# Fitting a minibinder to an IDEAL domain-containing protein

The surface this binder covers is mostly a sheet of strands, with a loop at one edge and a helix alongside. It offers hydrophobic side chains, exposed backbone and several charges. It belongs to an IDEAL domain-containing protein from Bacillaceae, and the binder is an 85-residue miniprotein.

Target sequence: MNISGVIRGYMSKNMGVEEFIVHVATLMEKQLKEWDENYEVYVMKLTDYEFIVKNNDTYYGVDISADEIAELQNKNPFALDKKLWIELEHQGLNILRGYGDYLDKVF

Starting binder: SNDLYDEMPPEIRAKVLAVALPNVKSKLEKIQKGEAKPYSLDQLKELRGSLQGKARDFSPDPKFADIVAQIKEVLAITDDLIAAN

Predicted complex (target, then binder):
């Protein structure tokens, strides 16, 4: 997946915390679906945000507070993406390279 | 909220919740031990309301008894933290 850093910079500056994690989830799902169309991403609020990735019967879950989302959102436009990808990879999600420039901007 | 979770079939919603609840439980247990930043009383009441609502939604169908039990386990810790506040 290719991504505009300029558009992401605009989005990160103009979205609230919940809107921003939902936006990031939508883009991460697009990248995941380029690897396997069975990937789905869910965001659920249980006081903190629960970021869930599903691929058929395999599930991954990342927990993140509104305060940490806000902190990462203000650090740089892709800091939230990086945190989520690193946590998913730690849980065994395979990250593939060579599918556009999105992950090059994240990492 | 309008998170993608709410549009899923009940069976998928139960599985997504079953993935999230261990993380929630772990956070609450760390708070009880003084190892994590505590939730405010308002945050704890929000969590209680969310968990109570989900338990009610799954309770009518006995095939969801396991997720209801898991929700109630986390509710018990939430209630303990509210009472200690």
């Amino acid at each position: 997946m290719n991504i505009s850093g300029v558009i992401r910079g605009y989005m990160s500056k103009n979205m609230g915390v919940e809107e921003f994690i939902v936006h990031v989830a939508t883009l991460m799902e697009k990248q995941l679906k380029e690897w396997d169309e069975n990937y789905e991403v869910y965001v659920m609020k249980l006081t903190d945000y629960e970021f869930i990735v599903k691929n058929n019967d395999t599930y991954y879950g990342v927990d993140i507070s509104a305060d940490e989302i806000a902190e990462l959102q203000n650090k740089n436009p892709f800091a939230l993406d990086k945190k989520l990808w690193i946590e998913l990879e730690h849980q065994g999600l395979n990250i593939l390279r060579g599918y556009g420039d999105y992950l090059d901007k994240v990492f | 909220s309008n998170d993608l979770y709410d549009e899923m079939p009940p069976e998928i919603r139960a599985k997504v919740l079953a993935v999230a609840l261990p993380n929630v439980k772990s956070k609450l247990e760390k708070i009880q031990k003084g190892e994590a930043k505590p939730y405010s009383l308002d945050q704890l009441k929000e969590l209680r309301g969310s968990l109570q609502g989900k338990a009610r939604d799954f309770s009518p169908d006995p095939k969801f008894a396991d997720i209801v039990a898991q929700i109630k386990e986390v509710l018990a810790i939430t209630d303990d933290l509210i009472a200690a506040n």

Every structure and outcome here comes from prediction, and none from a laboratory measurement. Each candidate is made from the best design so far and compared with it. Target residues are marked as such, and all others are the binder's.

## Candidate 1

Q: Do K15H, K27G and Y39L help, hurt or leave predicted binding alone?

A: They hurt badly and are dropped. In the first helix, H15 still rests on target Y59, but G27 gives up lysine's salt bridges to target D48 and D63. In the loop after it, L39 keeps target T47 but lacks the hydroxyl to hydrogen-bond with target D48. Losing partners for these acids is a plausible cause.

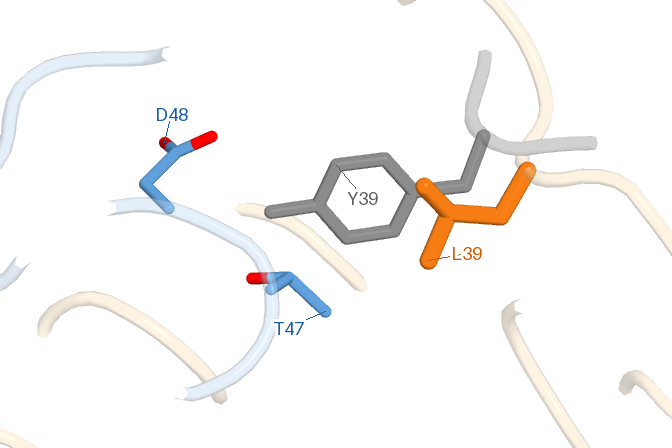
Y39L beside target T47 and D48, with the old side chain gray, the new one orange and target residues blue, as in all close-ups. Throughout, dashed lines are the polar contacts of just the one model drawn; the discussion ignores those that don't recur across predictions.

## Candidate 2

Q: Do I12Y, V16L and V24Q compromise predicted binding?

A: Yes, so the starting design stays. All lie in the first helix. Y12 loses isoleucine's faint contacts, L16 adds target M44 to target Y42 and I52, and Q24 stays against target L46. Elsewhere, L47 loses its hold on the target loop, so the larger side chains may shift the fit.

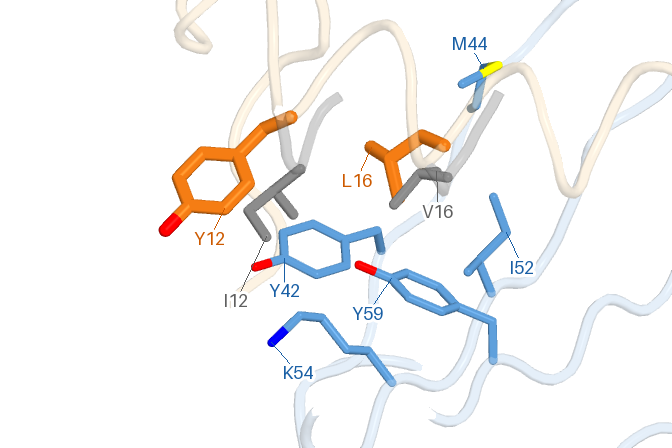
V16L and I12Y with target Y42, M44, I52, K54 and Y59.

## Candidate 3

Q: With D3I, L17Q and E46A, is modelled binding tightened or loosened?

A: Greatly loosened, and the edits are discarded. In the N-terminal tail, I3 gains contact with target A25, T26 and V43. However, Q17 sets a polar group against hydrophobic target M44, and A46, in the second helix, loses the salt bridge to target K45. These changes may outweigh the tail's gain.

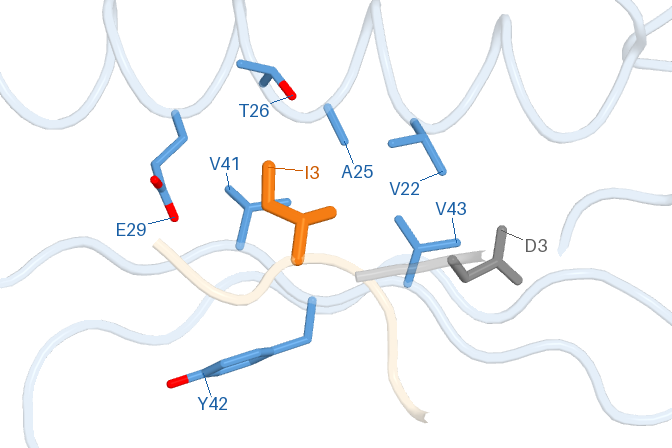
D3I near target A25, T26 and V43, with the old binder laid onto the new pose.

## Candidate 4

Q: Is the variant with N23Y and E46A worth pursuing for binding?

A: No, it is predicted to bind far worse. N23, in the first helix, only grazed the target, whereas Y23 lies against target G61 and hydrogen-bonds to its backbone. A46 again gives up target K45. The new hydrogen bond does not rescue the pair, though either edit could be at fault.

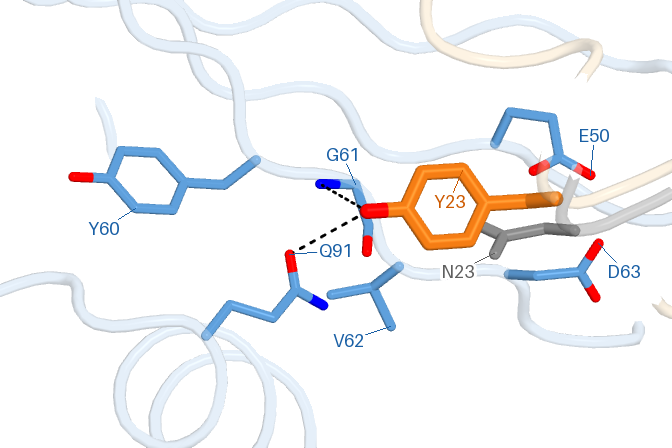
N23Y with target E50, Y60, G61, V62 and D63.

## Candidate 5

Q: Are A20V and K54Y expected to help, hurt or be neutral?

A: They hurt and are left behind. V20 reaches target I52 as well as target E50, while Y54, in the second helix, keeps target L46 but loses target M44. Y5 and L17 also leave that methionine, and V16 leaves target Y42. Added bulk may be lifting the binder off this hydrophobic patch.

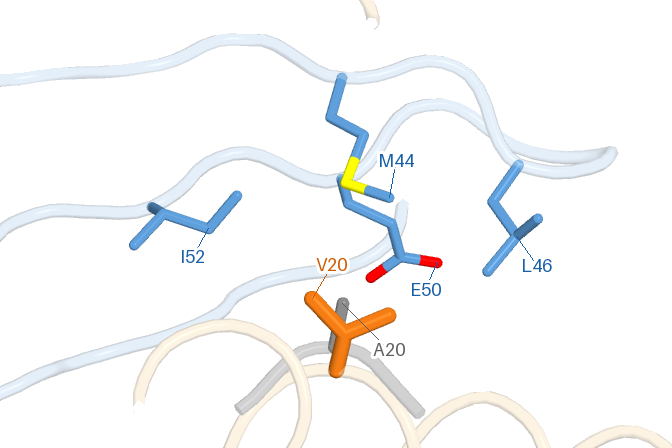
A20V with target M44, L46, E50 and I52.

## Candidate 6

Q: Is predicted binding compromised by N2V, Y5W and S50N?

A: No, it is strengthened, and this becomes the best design so far. N2 had no lasting contact, but V2 nestles among target A25, T26, E29, V41 and V43, a largely nonpolar nook between helix and strand. Its backbone hydrogen-bonds to target E29, and D3 now pairs backbone to backbone with target V41.

W5 keeps tyrosine's contact with target M44. In the second helix, N50 improves on serine's glancing touch by leaning on target L46 and hydrogen-bonding to the backbone of target K45. Anchoring the tail is a likely benefit, but the credit cannot be divided.

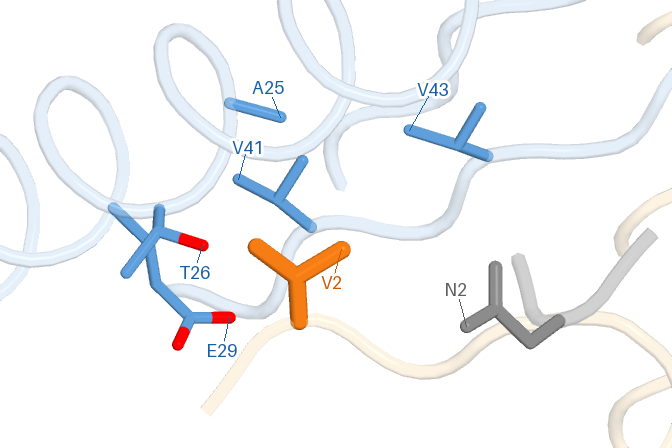
N2V with target A25, T26, E29, V41 and V43, the old binder laid onto the new pose.

## Candidate 7

Q: Do Y39N and N50M tighten or loosen binding in the model?

A: They loosen it sharply and are not kept. N39 loses target D48 and only brushes target T47, probably being too short. M50 keeps target L46 but loses the hydrogen bond to target K45. Q43 and E46 lose their polar links too, suggesting that the grip on this loop works as a unit.

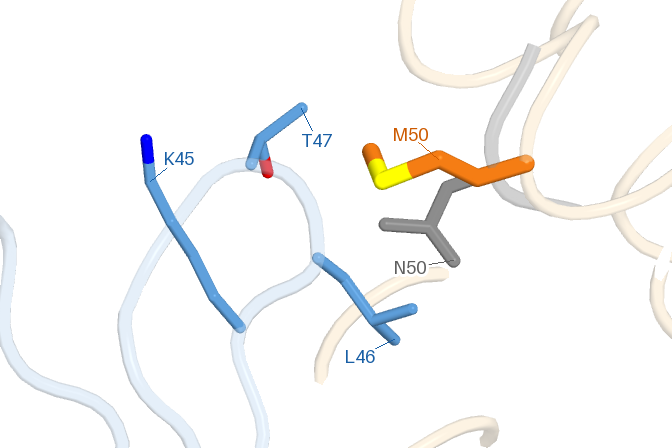
N50M with target K45, L46 and T47.

## Candidate 8

Q: For binding, is the V2L, L4I and L51A variant worth pursuing?

A: No, its predicted binding is weaker. L2 picks up target V22 but loses target T26 and V43, and D3 loses its backbone bond to target V43. I4 loses an already faint contact, and A51 no longer reaches target L46. Leucine may fit the nook less well, or the second helix may miss its hydrophobic support.

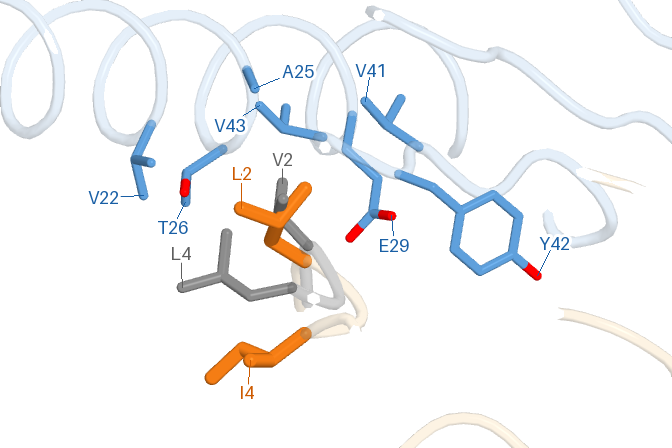
V2L and L4I with target V22, A25, T26, E29, V41, Y42 and V43.

## Candidate 9

Q: How do D3K and N23L rate in the prediction: helpful, harmful or neutral?

A: Helpful, making this the best design so far. K3 retains aspartate's backbone pairing with target V41 and V43 and its contact with target Y42. A positive charge may suit nearby target E40, although no salt bridge appears. L23 lies across target G61, V62 and D63, where asparagine hardly made contact, and probably covers this stretch of strand better.

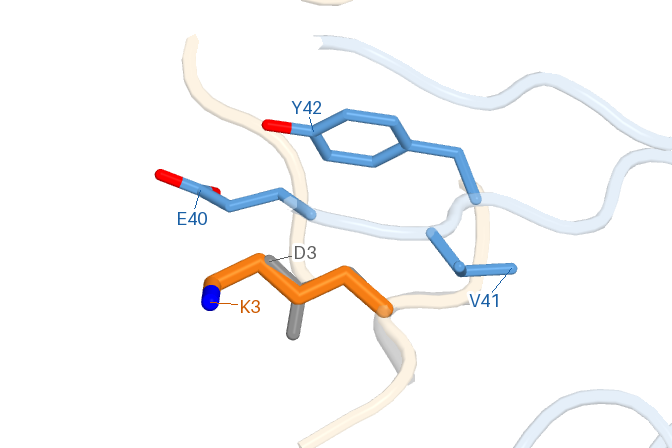
D3K with target E40, V41 and Y42.

## Candidate 10

Q: Do K3R and E46Q compromise modelled binding?

A: No, it is about the same, so the best design so far stays. R3 makes the same contacts as lysine. Q46 loses the salt bridge to target K45 but keeps a hydrogen bond to target T47. The charge at position 46 thus seems dispensable, at least alongside R3.

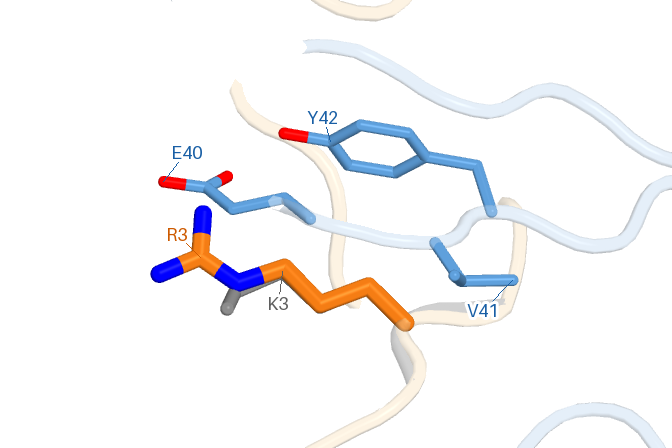
K3R with target E40, V41 and Y42.

## Candidate 11

Q: With V16E and L23F, is predicted binding tighter or looser?

A: Much looser, and neither is kept. E16 retains target Y42 but loses target M44 and I52, a hydrophobic setting likely to be costly for a carboxylate. F23 keeps target G61 but trades target V62 and D63 for target Y59 and Y60. The tail also loses some hydrogen bonds.

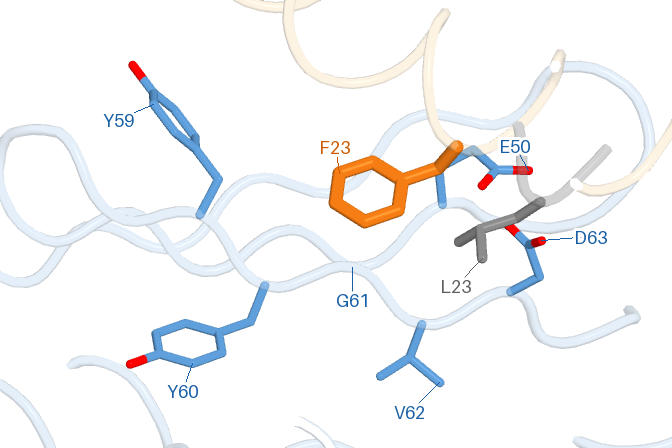
L23F with target E50, Y59, Y60, G61, V62 and D63.

## Candidate 12

Q: Does the V19A, L23F and E46R variant merit pursuing for binding?

A: No, it is expected to bind worse. A19 still meets target I52 and Y59, but F23 holds only target G61, suggesting that a ring fits here less well than leucine. R46 loses glutamate's contacts with target K45 and T47, perhaps repelled by the lysine.

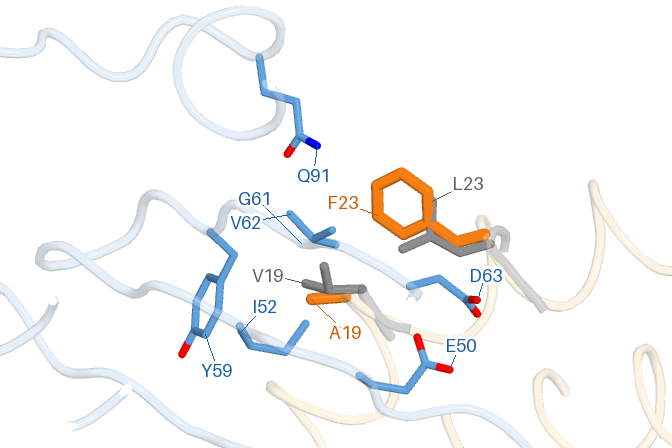
L23F and V19A with target E50, I52, Y59, G61, V62 and D63.

## Candidate 13

Q: Are K3N, Y39D and K54E predicted to help, hurt or do neither?

A: They hurt severely and are dropped. N3 loses the backbone pairing, and E54 leaves target L46. D39 loses the hydrogen bond to target D48 and may repel that acid. Every candidate lacking Y39 has fared far worse, though always with other edits present.

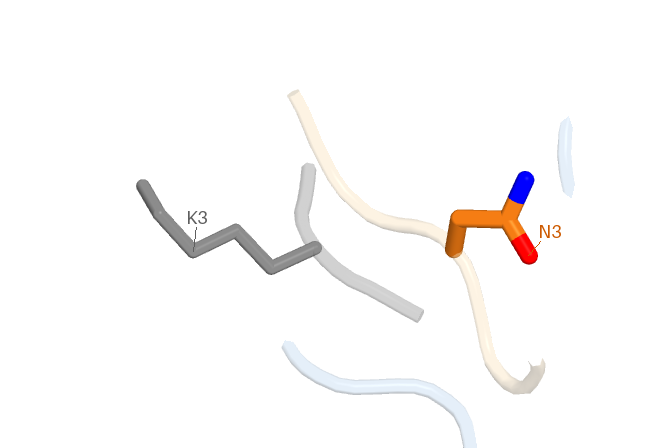
K3N, with the old binder laid onto the new pose and no target residue near enough to draw.

## Candidate 14

Q: Would L17M and N50D compromise binding, according to the model?

A: No, it is essentially unchanged, and the edits are not adopted. M17 keeps target M44 and adds target L46. D50 loses the hydrogen bond to the backbone of target K45, as expected without an amide donor. Either that bond matters little or gains elsewhere offset it.

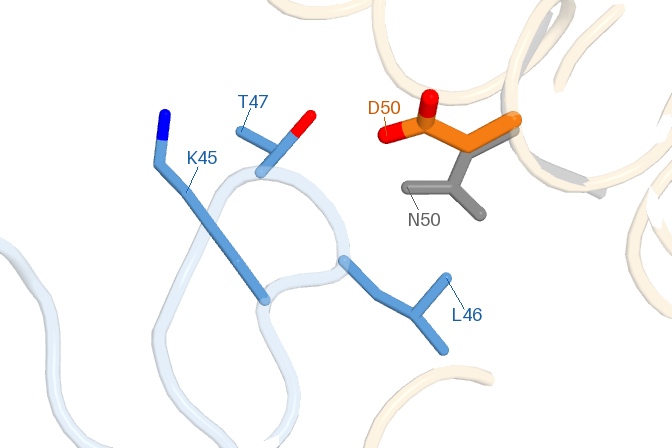
N50D with target K45, L46 and T47.

## Candidate 15

Q: Is computed binding tightened or loosened by A20K, Q43T and E46D?

A: Loosened by a wide margin, so they are discarded. K20 gains a salt bridge with target E50, but V19 loses target I52 and L23 loses target G61 and V62, which hints at crowding. In the second helix, the shorter T43 and D46 lose their hydrogen bonds to target T47, and D46 no longer reaches target K45.

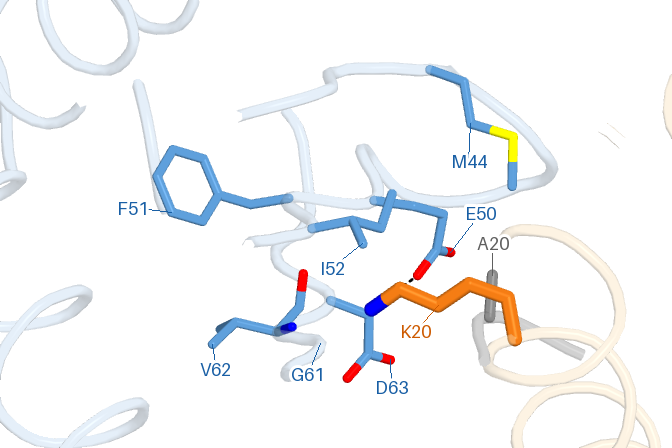
A20K with target M44, E50, I52, G61, V62 and D63.

## Candidate 16

Q: Is a variant with S1H, V2Y and E46L worth pursuing for binding?

A: No, the model has it binding worse. H1 and Y2 lose their backbone bonds to target E29, and Y2 leaves the nook, probably too large for it. K3 forms a salt bridge with target E29 but loses its backbone pairing with target V41. Nonpolar L46 only skims the target loop.

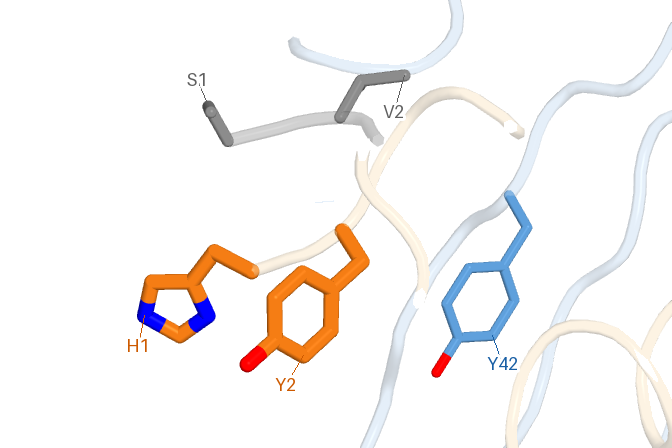
V2Y and S1H near target Y42, with the old binder laid onto the new pose.

## Candidate 17

Q: Do V2N and K3D compromise predicted binding?

A: Yes, and they are not kept. With the starting residues restored, neither position holds the target, and L4 slips from target V43. D3 did pair with the strand when V2 was present, so valine probably helps hold the tail in place.

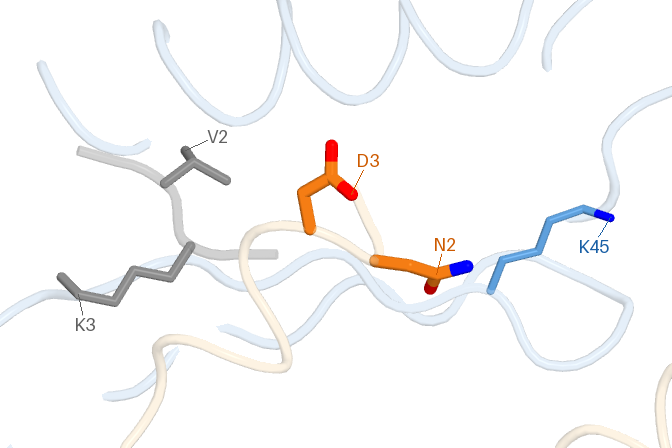
V2N and K3D with target K45, the old binder laid onto the new pose.

## What this target wants

The overall best is candidate 9, carrying N2V, D3K, Y5W, L23 in place of N23, and S50N. It is predicted to bind far better than the start, with a confidently modelled interface.

Final binder: SVKLWDEMPPEIRAKVLAVALPLVKSKLEKIQKGEAKPYSLDQLKELRGNLQGKARDFSPDPKFADIVAQIKEVLAITDDLIAAN

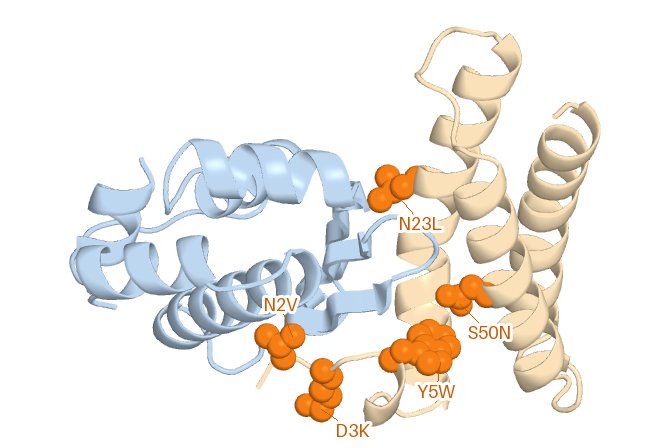
The final complex, with the target pale blue, the binder pale orange and side chains that differ from the start as orange spheres.

Because edits came in groups, preferences at single positions are inferences. In the tail, the predictions favor a compact hydrophobic valine at position 2, between the target's helix and strand. Lysine or arginine suits position 3, whose backbone pairs with target V41 and V43.

Across the sheet, they favor nonpolar side chains against target Y42, M44, I52 and Y59, supplied by W5, M8, I12, V16, L17 and V19. Position 20 does best small, and position 23 with leucine.

Around the target loop, they favor Y39 and K27 as partners for target D48, glutamate or glutamine at position 46 to reach target T47, and L47 and L51 against target L46. Position 50 accepts asparagine or aspartate.

The predictions argue against aromatic rings at positions 2 and 23, a charge at 16, extra bulk at 20 and replacing Y39. A new salt bridge or hydrogen bond is no assurance of better predicted binding when neighboring contacts are lost.